User: The target is a contact-dependent growth inhibition system immunity protein from Streptomyces.

Target sequence: MRVPLGELSAADLRTLLSRQVALPYVLPFAVRLLIEEPLLDACFYEGDLLLAAVNAPASAWALLPEPGARLRAVITTLPEAMVAGLTRGAAEDLARFVARPEMLR

Starting nanobody, numbered sequentially: QVQLVESGGGLVQAGGSLRLSCAASGFESKKPPQRWYRQAPGKEREWVAAIFAIGGTGYYADSVKGRFTISRDNAKNTVYLQMNSLKPEDTAVYYCNVMTLDEGGGFEEYWGQGTQVTVSA

A model of the two together, with the target as the first chain:
């Protein structure tokens, strides 16, 4: 990957996440955006970047305990009614991510 | 010290409008996510609306979509909730809420004292 990470858009991050490219480098930048706007519509719908991040392989997140803890905290702070307004299956994906023992501190 | 002060509540007839304000002070340099909650007597507090720092996009509970609008005036460090087409069911104390996150995954939650909104039939 030759693109400077500081120049990546939210849409670029969503794309890299879906293609599982350079995840240990991409995920921390995605987390920085998601802390500021968790339900950011990067490409397709509200929460698409968030869902792409939480669905990244556990092996990638295992390398990133601090970014993982930060994202878990953000998800935990979202009102239940706000999460219910997302795409079908989103609440389950978020709950699974928060519950991962390897990601917990 | 961090403070959140709500204002703009009052008594209004059904179909009327009010604009609530939440003035924030004491936050260091950031424009943290801000939320509105409400609590009617004998009921649990419920989320109403949220606005985040980057996008400026408002998010709303289903019960208020299309009637309420959240907005932010960064120059005044103030967040507003414009409430239109008010119904008696909107009667509640409305609370401003801010949540800040640290780098270690901890968070701090701040609440205002609340402002009463009463909607008469």
């Amino acid at each position: 990957m030759r693109v400077p990470l500081g120049e990546l858009s939210a849409a670029d991050l969503r794309t890299l996440l879906s293609r599982q490219v350079a995840l240990p480098y991409v995920l921390p930048f995605a987390v920085r955006l998601l802390i500021e706007e968790p339900l950011l519509d990067a490409c397709f719908y509200e929460g698409d970047l968030l869902l792409a991040a939480v669905n990244a392989p556990a092996s990638a997140w295992a390398l990133l305990p601090e970014p993982g803890a930060r994202l878990r905290a953000v998800i935990t702070t979202l009102p239940e009614a706000m999460v219910a307004g997302l795409t079908r299956g989103a609440a389950e994906d978020l709950a699974r991510f928060v519950a991962r023992p390897e990601m917990l501190r | 010290q961090v403070q959140l002060v709500e204002s703009g509540g009052g008594l209004v007839q059904a179909g009327g409008s009010l604009r609530l304000s939440c003035a924030a002070s004491g936050f260091e340099s950031k424009k943290p996510p801000q939320r509105w909650y409400r609590q009617a007597p004998g009921k649990e507090r419920e989320w109403v609306a949220a606005i985040f720092a980057i996008g400026g996009t408002g998010y709303y509970a289903d019960s208020v979509k299309g009637r309420f609008t959240i907005s932010r005036d960064n120059a005044k460090n103030t967040v507003y909730l414009q409430m239109n087409s008010l119904k008696p069911e909107d009667t509640a104390v409305y609370y401003c809420n801010v949540m800040t996150l640290d780098e270690g995954g901890g968070f701090e939650e701040y609440w205002g004292q609340g402002t009463q909104v009463t909607v008469s039939a």

All structures and binding effects here are computed predictions, not measurements.

What happens with isoleucine in place of the binder's Phe52 and lysine in place of its Gly55?

Reply: This mutant ranks far worse than the start, which remains the incumbent. Phe52 rests against target Glu37, Pro38 and Met82, and the Gly55 backbone hydrogen-bonds to Glu37. The mutant has no reliable pose, and neither mutation can be blamed alone.

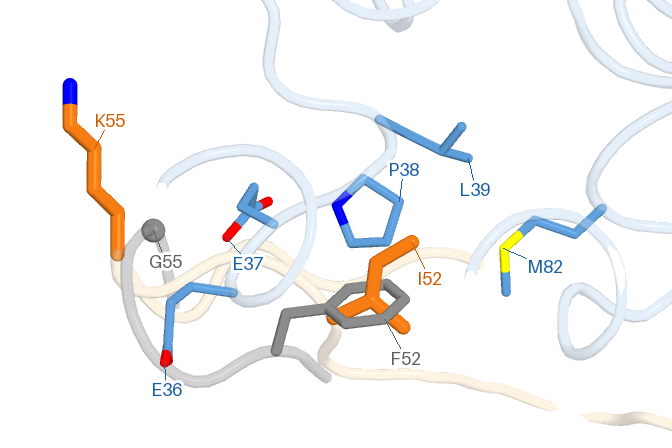
Binder Ile52 and Lys55 overlaid on the earlier pose near target Glu37, Pro38 and Met82, with old side chains gray, new ones orange and target residues blue. Here and below, any dashes link polar atoms that lie close in one sampled model; some don't hold up in repeat predictions, and the text doesn't count them.

User: What about lysine in place of Thr57 and phenylalanine in place of Leu101?

Reply: The pair ranks better and becomes the incumbent. Thr57 only grazes target Glu46, whereas lysine forms a salt bridge with it. Leu101 hardly reaches the target, but phenylalanine lies against its Ile35, Ala73, Val74 and Thr77. Charge pairing, fuller nonpolar packing or both may account for the gain.

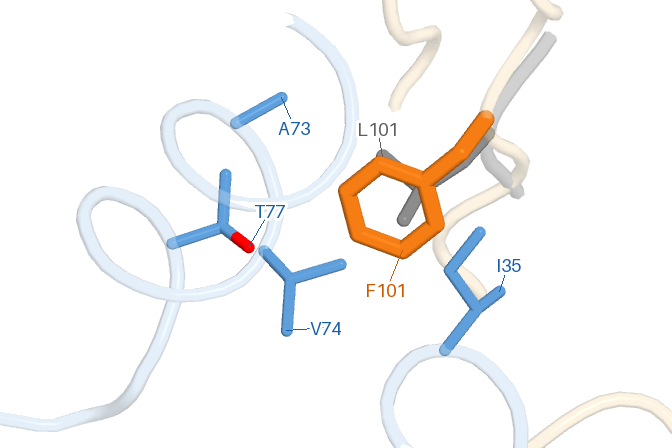
Phenylalanine in place of Leu101, with target Ile35, Ala73, Val74 and Thr77.

User: And methionine in place of Ala50?

Reply: It is predicted to bind far worse. Ala50 just brushes target Met82, and the mutant cannot be placed with confidence. There may be no room for a long side chain.

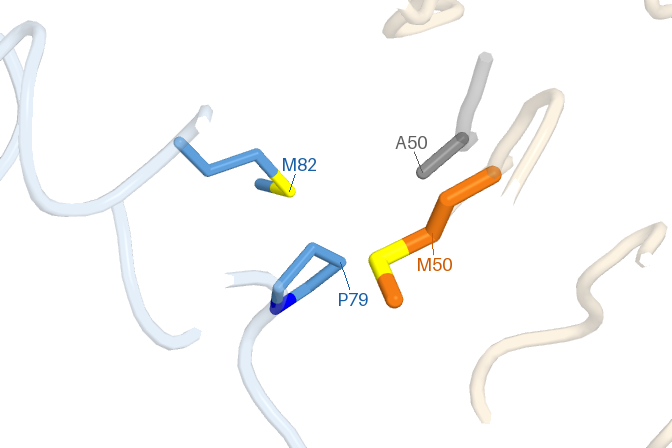
Methionine in place of Ala50, with target Pro79 and Met82.

User: Valine in place of Ile54, with tyrosine in place of Lys57?

Reply: This ranks far lower. Ile54 contacts target Leu33, Glu36 and Glu37, while Lys57 pairs with target Glu46. Valine is shorter and tyrosine uncharged, but without a dependable pose the cause is uncertain.

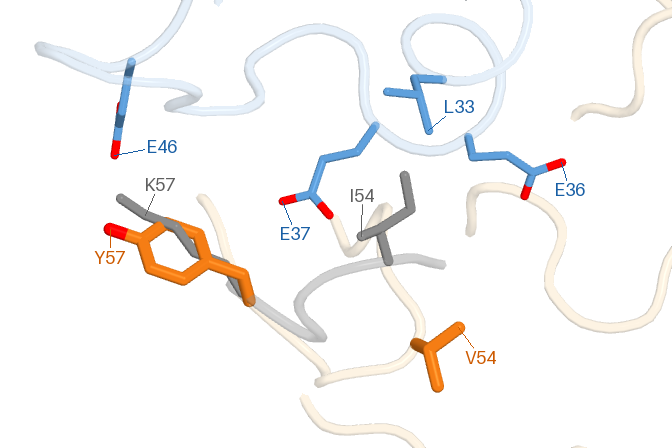
Binder Val54 and Tyr57 overlaid on the earlier pose near target Leu33, Glu36, Glu37 and Glu46.

User: How does leucine in place of Gly56 fare?

Reply: It ranks higher and is carried forward. Like glycine, leucine only skims target Glu37. Binder Phe52 gains contact with target Leu78, and binder Phe107 with target Ala73, but binder residues 54 and 55 lose backbone hydrogen bonds to Glu37. These mixed changes do not clearly explain the gain.

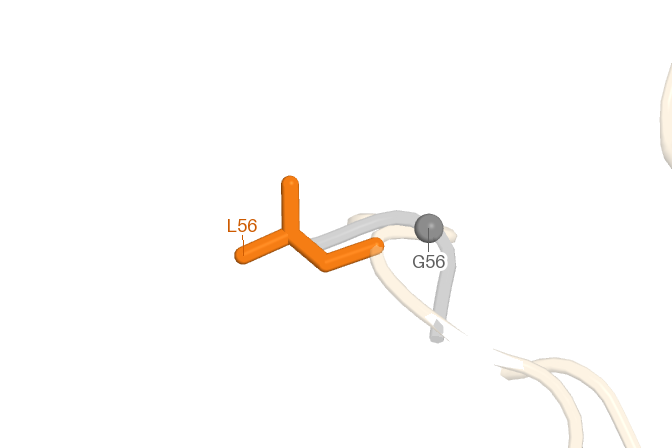
Leucine in place of Gly56, with no target residue near enough to draw.

User: Valine in place of Phe52?

Reply: The mutant is expected to be a far weaker binder. The ring spans target Glu37, Pro38, Leu78 and Met82, and with valine no trustworthy pose emerges. Being nonpolar is apparently not enough here: the ring's size and shape probably matter.

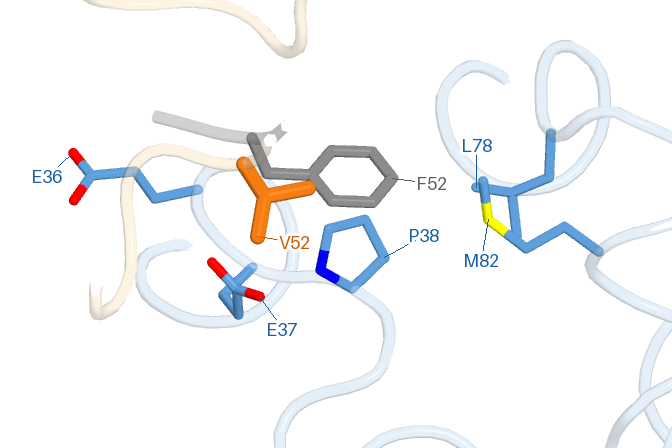
Binder Val52 overlaid on the earlier pose near target Glu37, Pro38, Leu78 and Met82.

User: What does asparagine in place of Phe107 do?

Reply: It ranks worse. Phenylalanine covers Ala73 and Thr77 on a target helix, which the smaller, polar asparagine scarcely reaches. The binder's Gly55 regains its backbone bond to target Glu37, but that seems not to repay the lost packing.

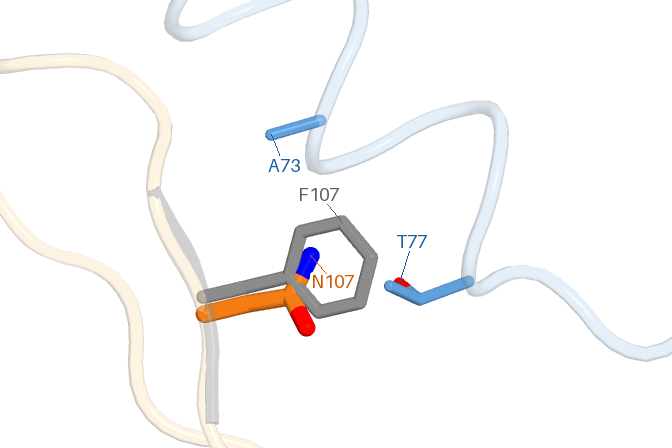
Asparagine in place of Phe107, with target Ala73 and Thr77.

User: And proline in place of both Gly105 and Phe107?

Reply: Together they rank far worse. Position 105 loses its faint contact with target Ala69, Arg70 and Ala73, while position 107 keeps target Thr77 but loses Ala73. Proline restricts the backbone, so either mutation might also distort this loop, CDR3.

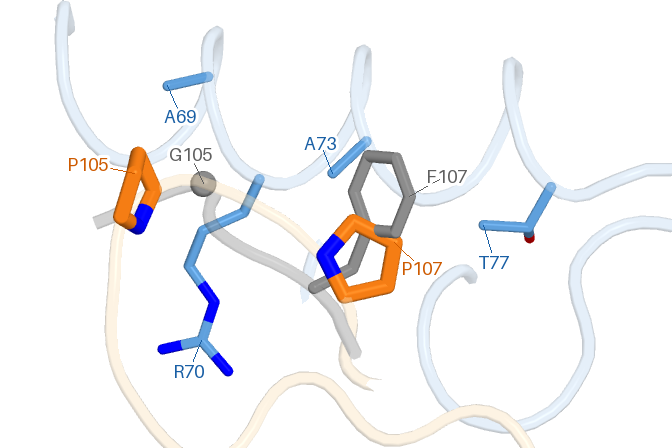
Prolines in place of Gly105 and Phe107, with target Ala69, Arg70, Ala73 and Thr77.

User: Valine in place of Tyr59?

Reply: That mutant is predicted to bind far worse. Tyr59 hydrogen-bonds to target Glu37 and leans on target Leu39. Valine has neither the hydroxyl nor the reach, which may be why no convincing pose appears.

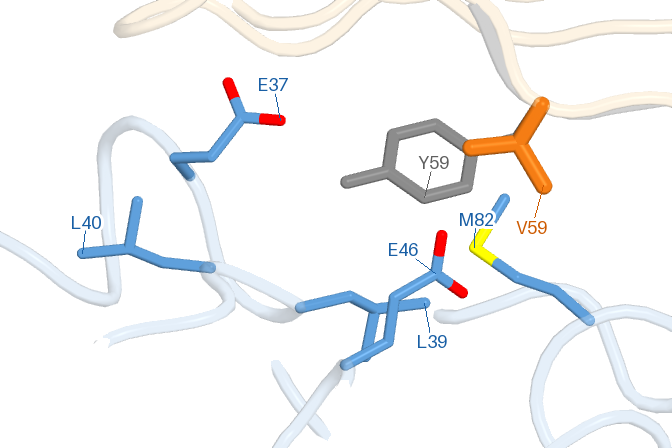
Binder Val59 overlaid on the earlier pose near target Glu37 and Leu39.

User: What about histidine in place of Lys57?

Reply: It ranks about the same, so the incumbent keeps lysine. The salt bridge to target Glu46 disappears, and histidine only brushes target Glu37. The bridge thus seems dispensable, hinting that Phe101 mattered more in the earlier pair, though that mutation is not tested alone.

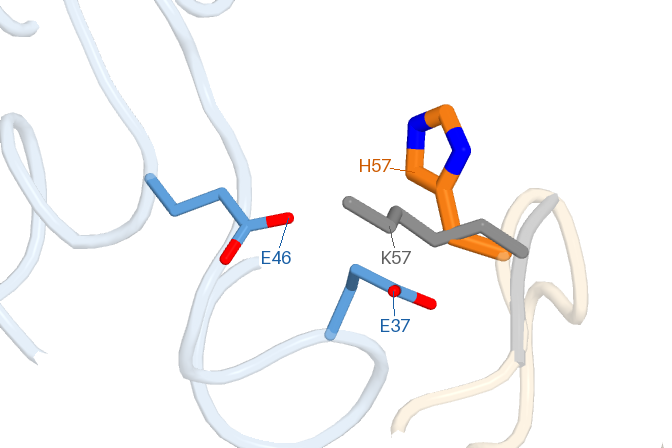
Histidine in place of Lys57, with target Glu37 and Glu46.

User: Arginine in place of the binder's Pro32?

Reply: It ranks far lower. Pro32 makes no lasting target contact and the mutant has no reliable pose, so contacts offer no explanation. Proline may help shape the CDR1 loop.

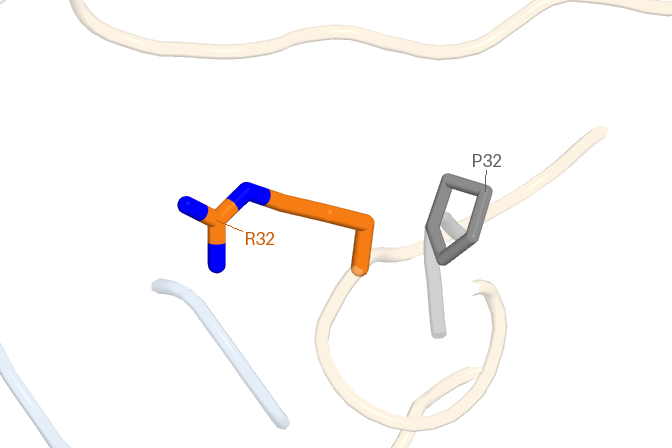
Arginine in place of Pro32, with no target residue near enough to draw.

User: And arginine in place of Ile54?

Reply: This is expected to be a stronger binder and becomes the incumbent. Arginine keeps isoleucine's backbone-to-backbone hydrogen bond with target Glu36 and its packing against Glu36 and Glu37. The backbones of binder Gly55 and Leu56 gain bonds to Glu37. Positive charge plausibly suits this acidic patch, although no salt bridge appears.

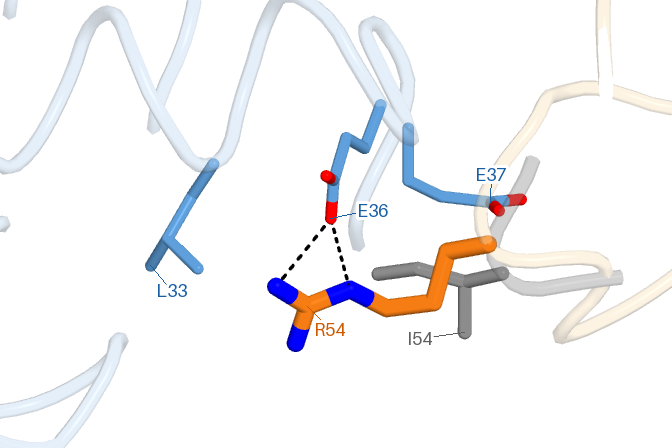
Arginine in place of Ile54, with target Leu33, Glu36 and Glu37.

User: Tyrosine in place of Arg54?

Reply: The mutant ranks lower. Tyrosine still lies against target Glu36 and Glu37, but its backbone bond shifts from Glu36 to Glu37. Binder Gly55, Leu56 and Tyr59 all lose their bonds to Glu37, suggesting that the ring unsettles this loop, CDR2.

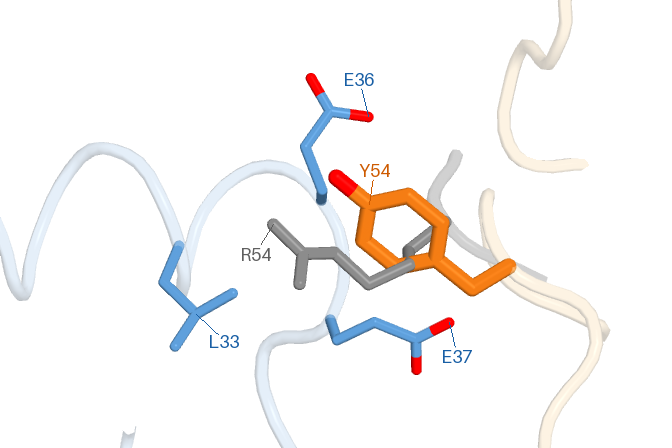
Tyrosine in place of Arg54, with target Leu33, Glu36 and Glu37.

User: How about serine in place of Leu56?

Reply: It ranks roughly level, and leucine stays. Serine hydrogen-bonds to target Glu37, replacing leucine's backbone bond and packing there. Binder Tyr59 gains packing against that glutamate while binder Gly55 loses its bond, so the changes may cancel.

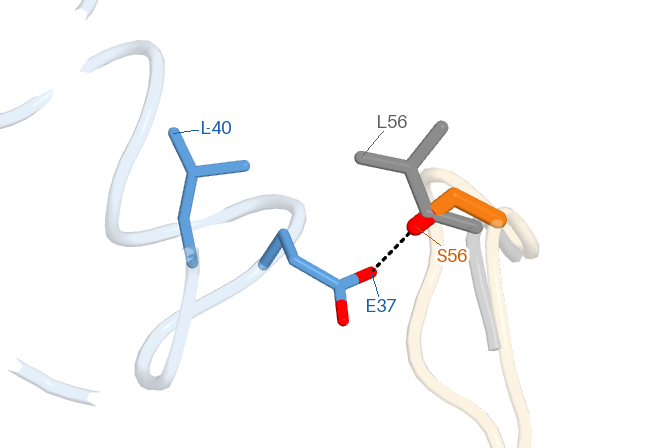
Serine in place of Leu56, with target Glu37 and Leu40.

User: Histidine in place of the binder's Arg35, with serine in place of Phe101?

Reply: The pair is predicted to bind far worse. Histidine retains contact with target Pro79 but loses arginine's hydrogen bond to the target's Thr77 backbone. Serine gives up the packing against target Ala73, Val74 and Thr77, merely grazing Arg70. Binder Gly55 and Leu56 also lose their bonds to target Glu37. Either mutation could be responsible.

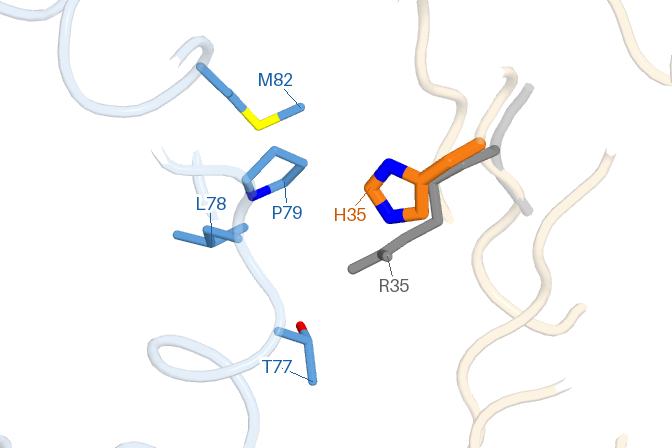
Histidine in place of Arg35, with target Thr77, Leu78, Pro79 and Met82.

User: Valine in place of Arg35, with lysine in place of Glu103?

Reply: This ranks far worse. Valine cannot supply arginine's side-chain bond to target Thr77, while Glu103 has only marginal contact with target Glu66 and Arg70. Losing arginine is a plausible cause, but the mutant lacks a credible pose and the effects cannot be separated.

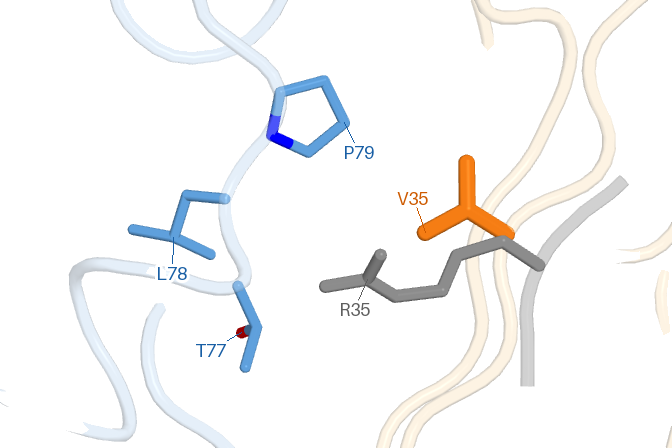
Binder Val35 near target Thr77, Leu78 and Pro79.

User: Glycine in place of Phe52, with lysine in place of Arg54?

Reply: A far weaker binder is expected. Glycine loses all the ring's packing and only skims target Glu36, while lysine makes no consistent contact. Binder Gly55 and Leu56 lose their bonds to target Glu37, and new packing by binder Pro33, Ala50 and Lys57 apparently cannot compensate. This fits the valine result at 52, though lysine may contribute.

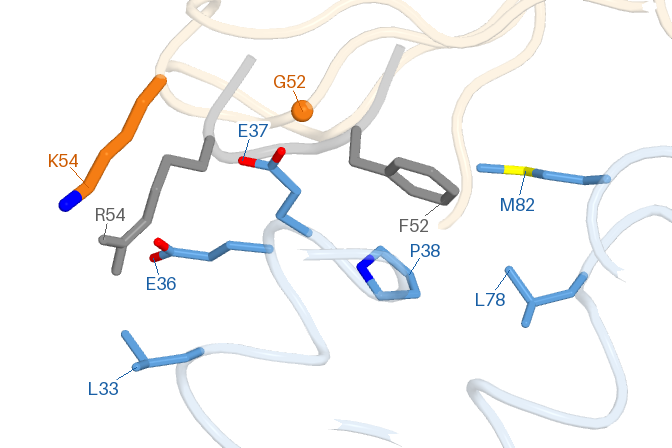
Binder Gly52 and Lys54 near target Glu36, Glu37, Pro38, Leu78 and Met82.

User: Which design ranks highest overall?

Reply: The incumbent carrying Arg54, Leu56, Lys57 and Phe101, which ranks far better than the start and has a confidently predicted interface.

Its sequence: QVQLVESGGGLVQAGGSLRLSCAASGFESKKPPQRWYRQAPGKEREWVAAIFARGLKGYYADSVKGRFTISRDNAKNTVYLQMNSLKPEDTAVYYCNVMTFDEGGGFEEYWGQGTQVTVSA

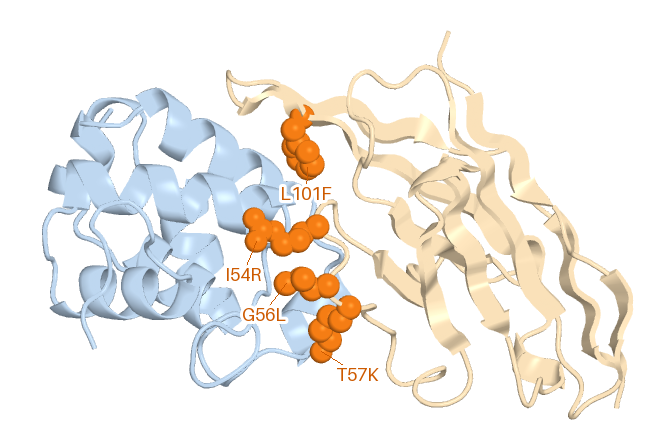
The whole final complex, target pale blue and binder pale orange, with side chains that differ from the start as orange spheres.

User: What does this target want from a binder?

Reply: The predictions favor aromatic packing: binder Phe52 against target Pro38, Leu78 and Met82, and binder Phe101 and Phe107 along the target helix bearing Ala73 and Thr77. Binder Trp47 and Met99 add packing but are untested.

They also favor hydrogen bonds to target Glu36 and Glu37 from the backbone of binder residues 53 to 56, helped by the binder's Tyr59. Arginine outranks isoleucine and tyrosine at 54. Position 56 accepts leucine or serine, and 57 lysine or histidine. Binder Arg35, bonded to the target's Thr77 backbone, looks worth keeping, though it is only changed in pairs.

On the binder, the predictions argue against smaller side chains at 52, 59 and 107, methionine at 50, arginine at 32, and paired prolines at 105 and 107.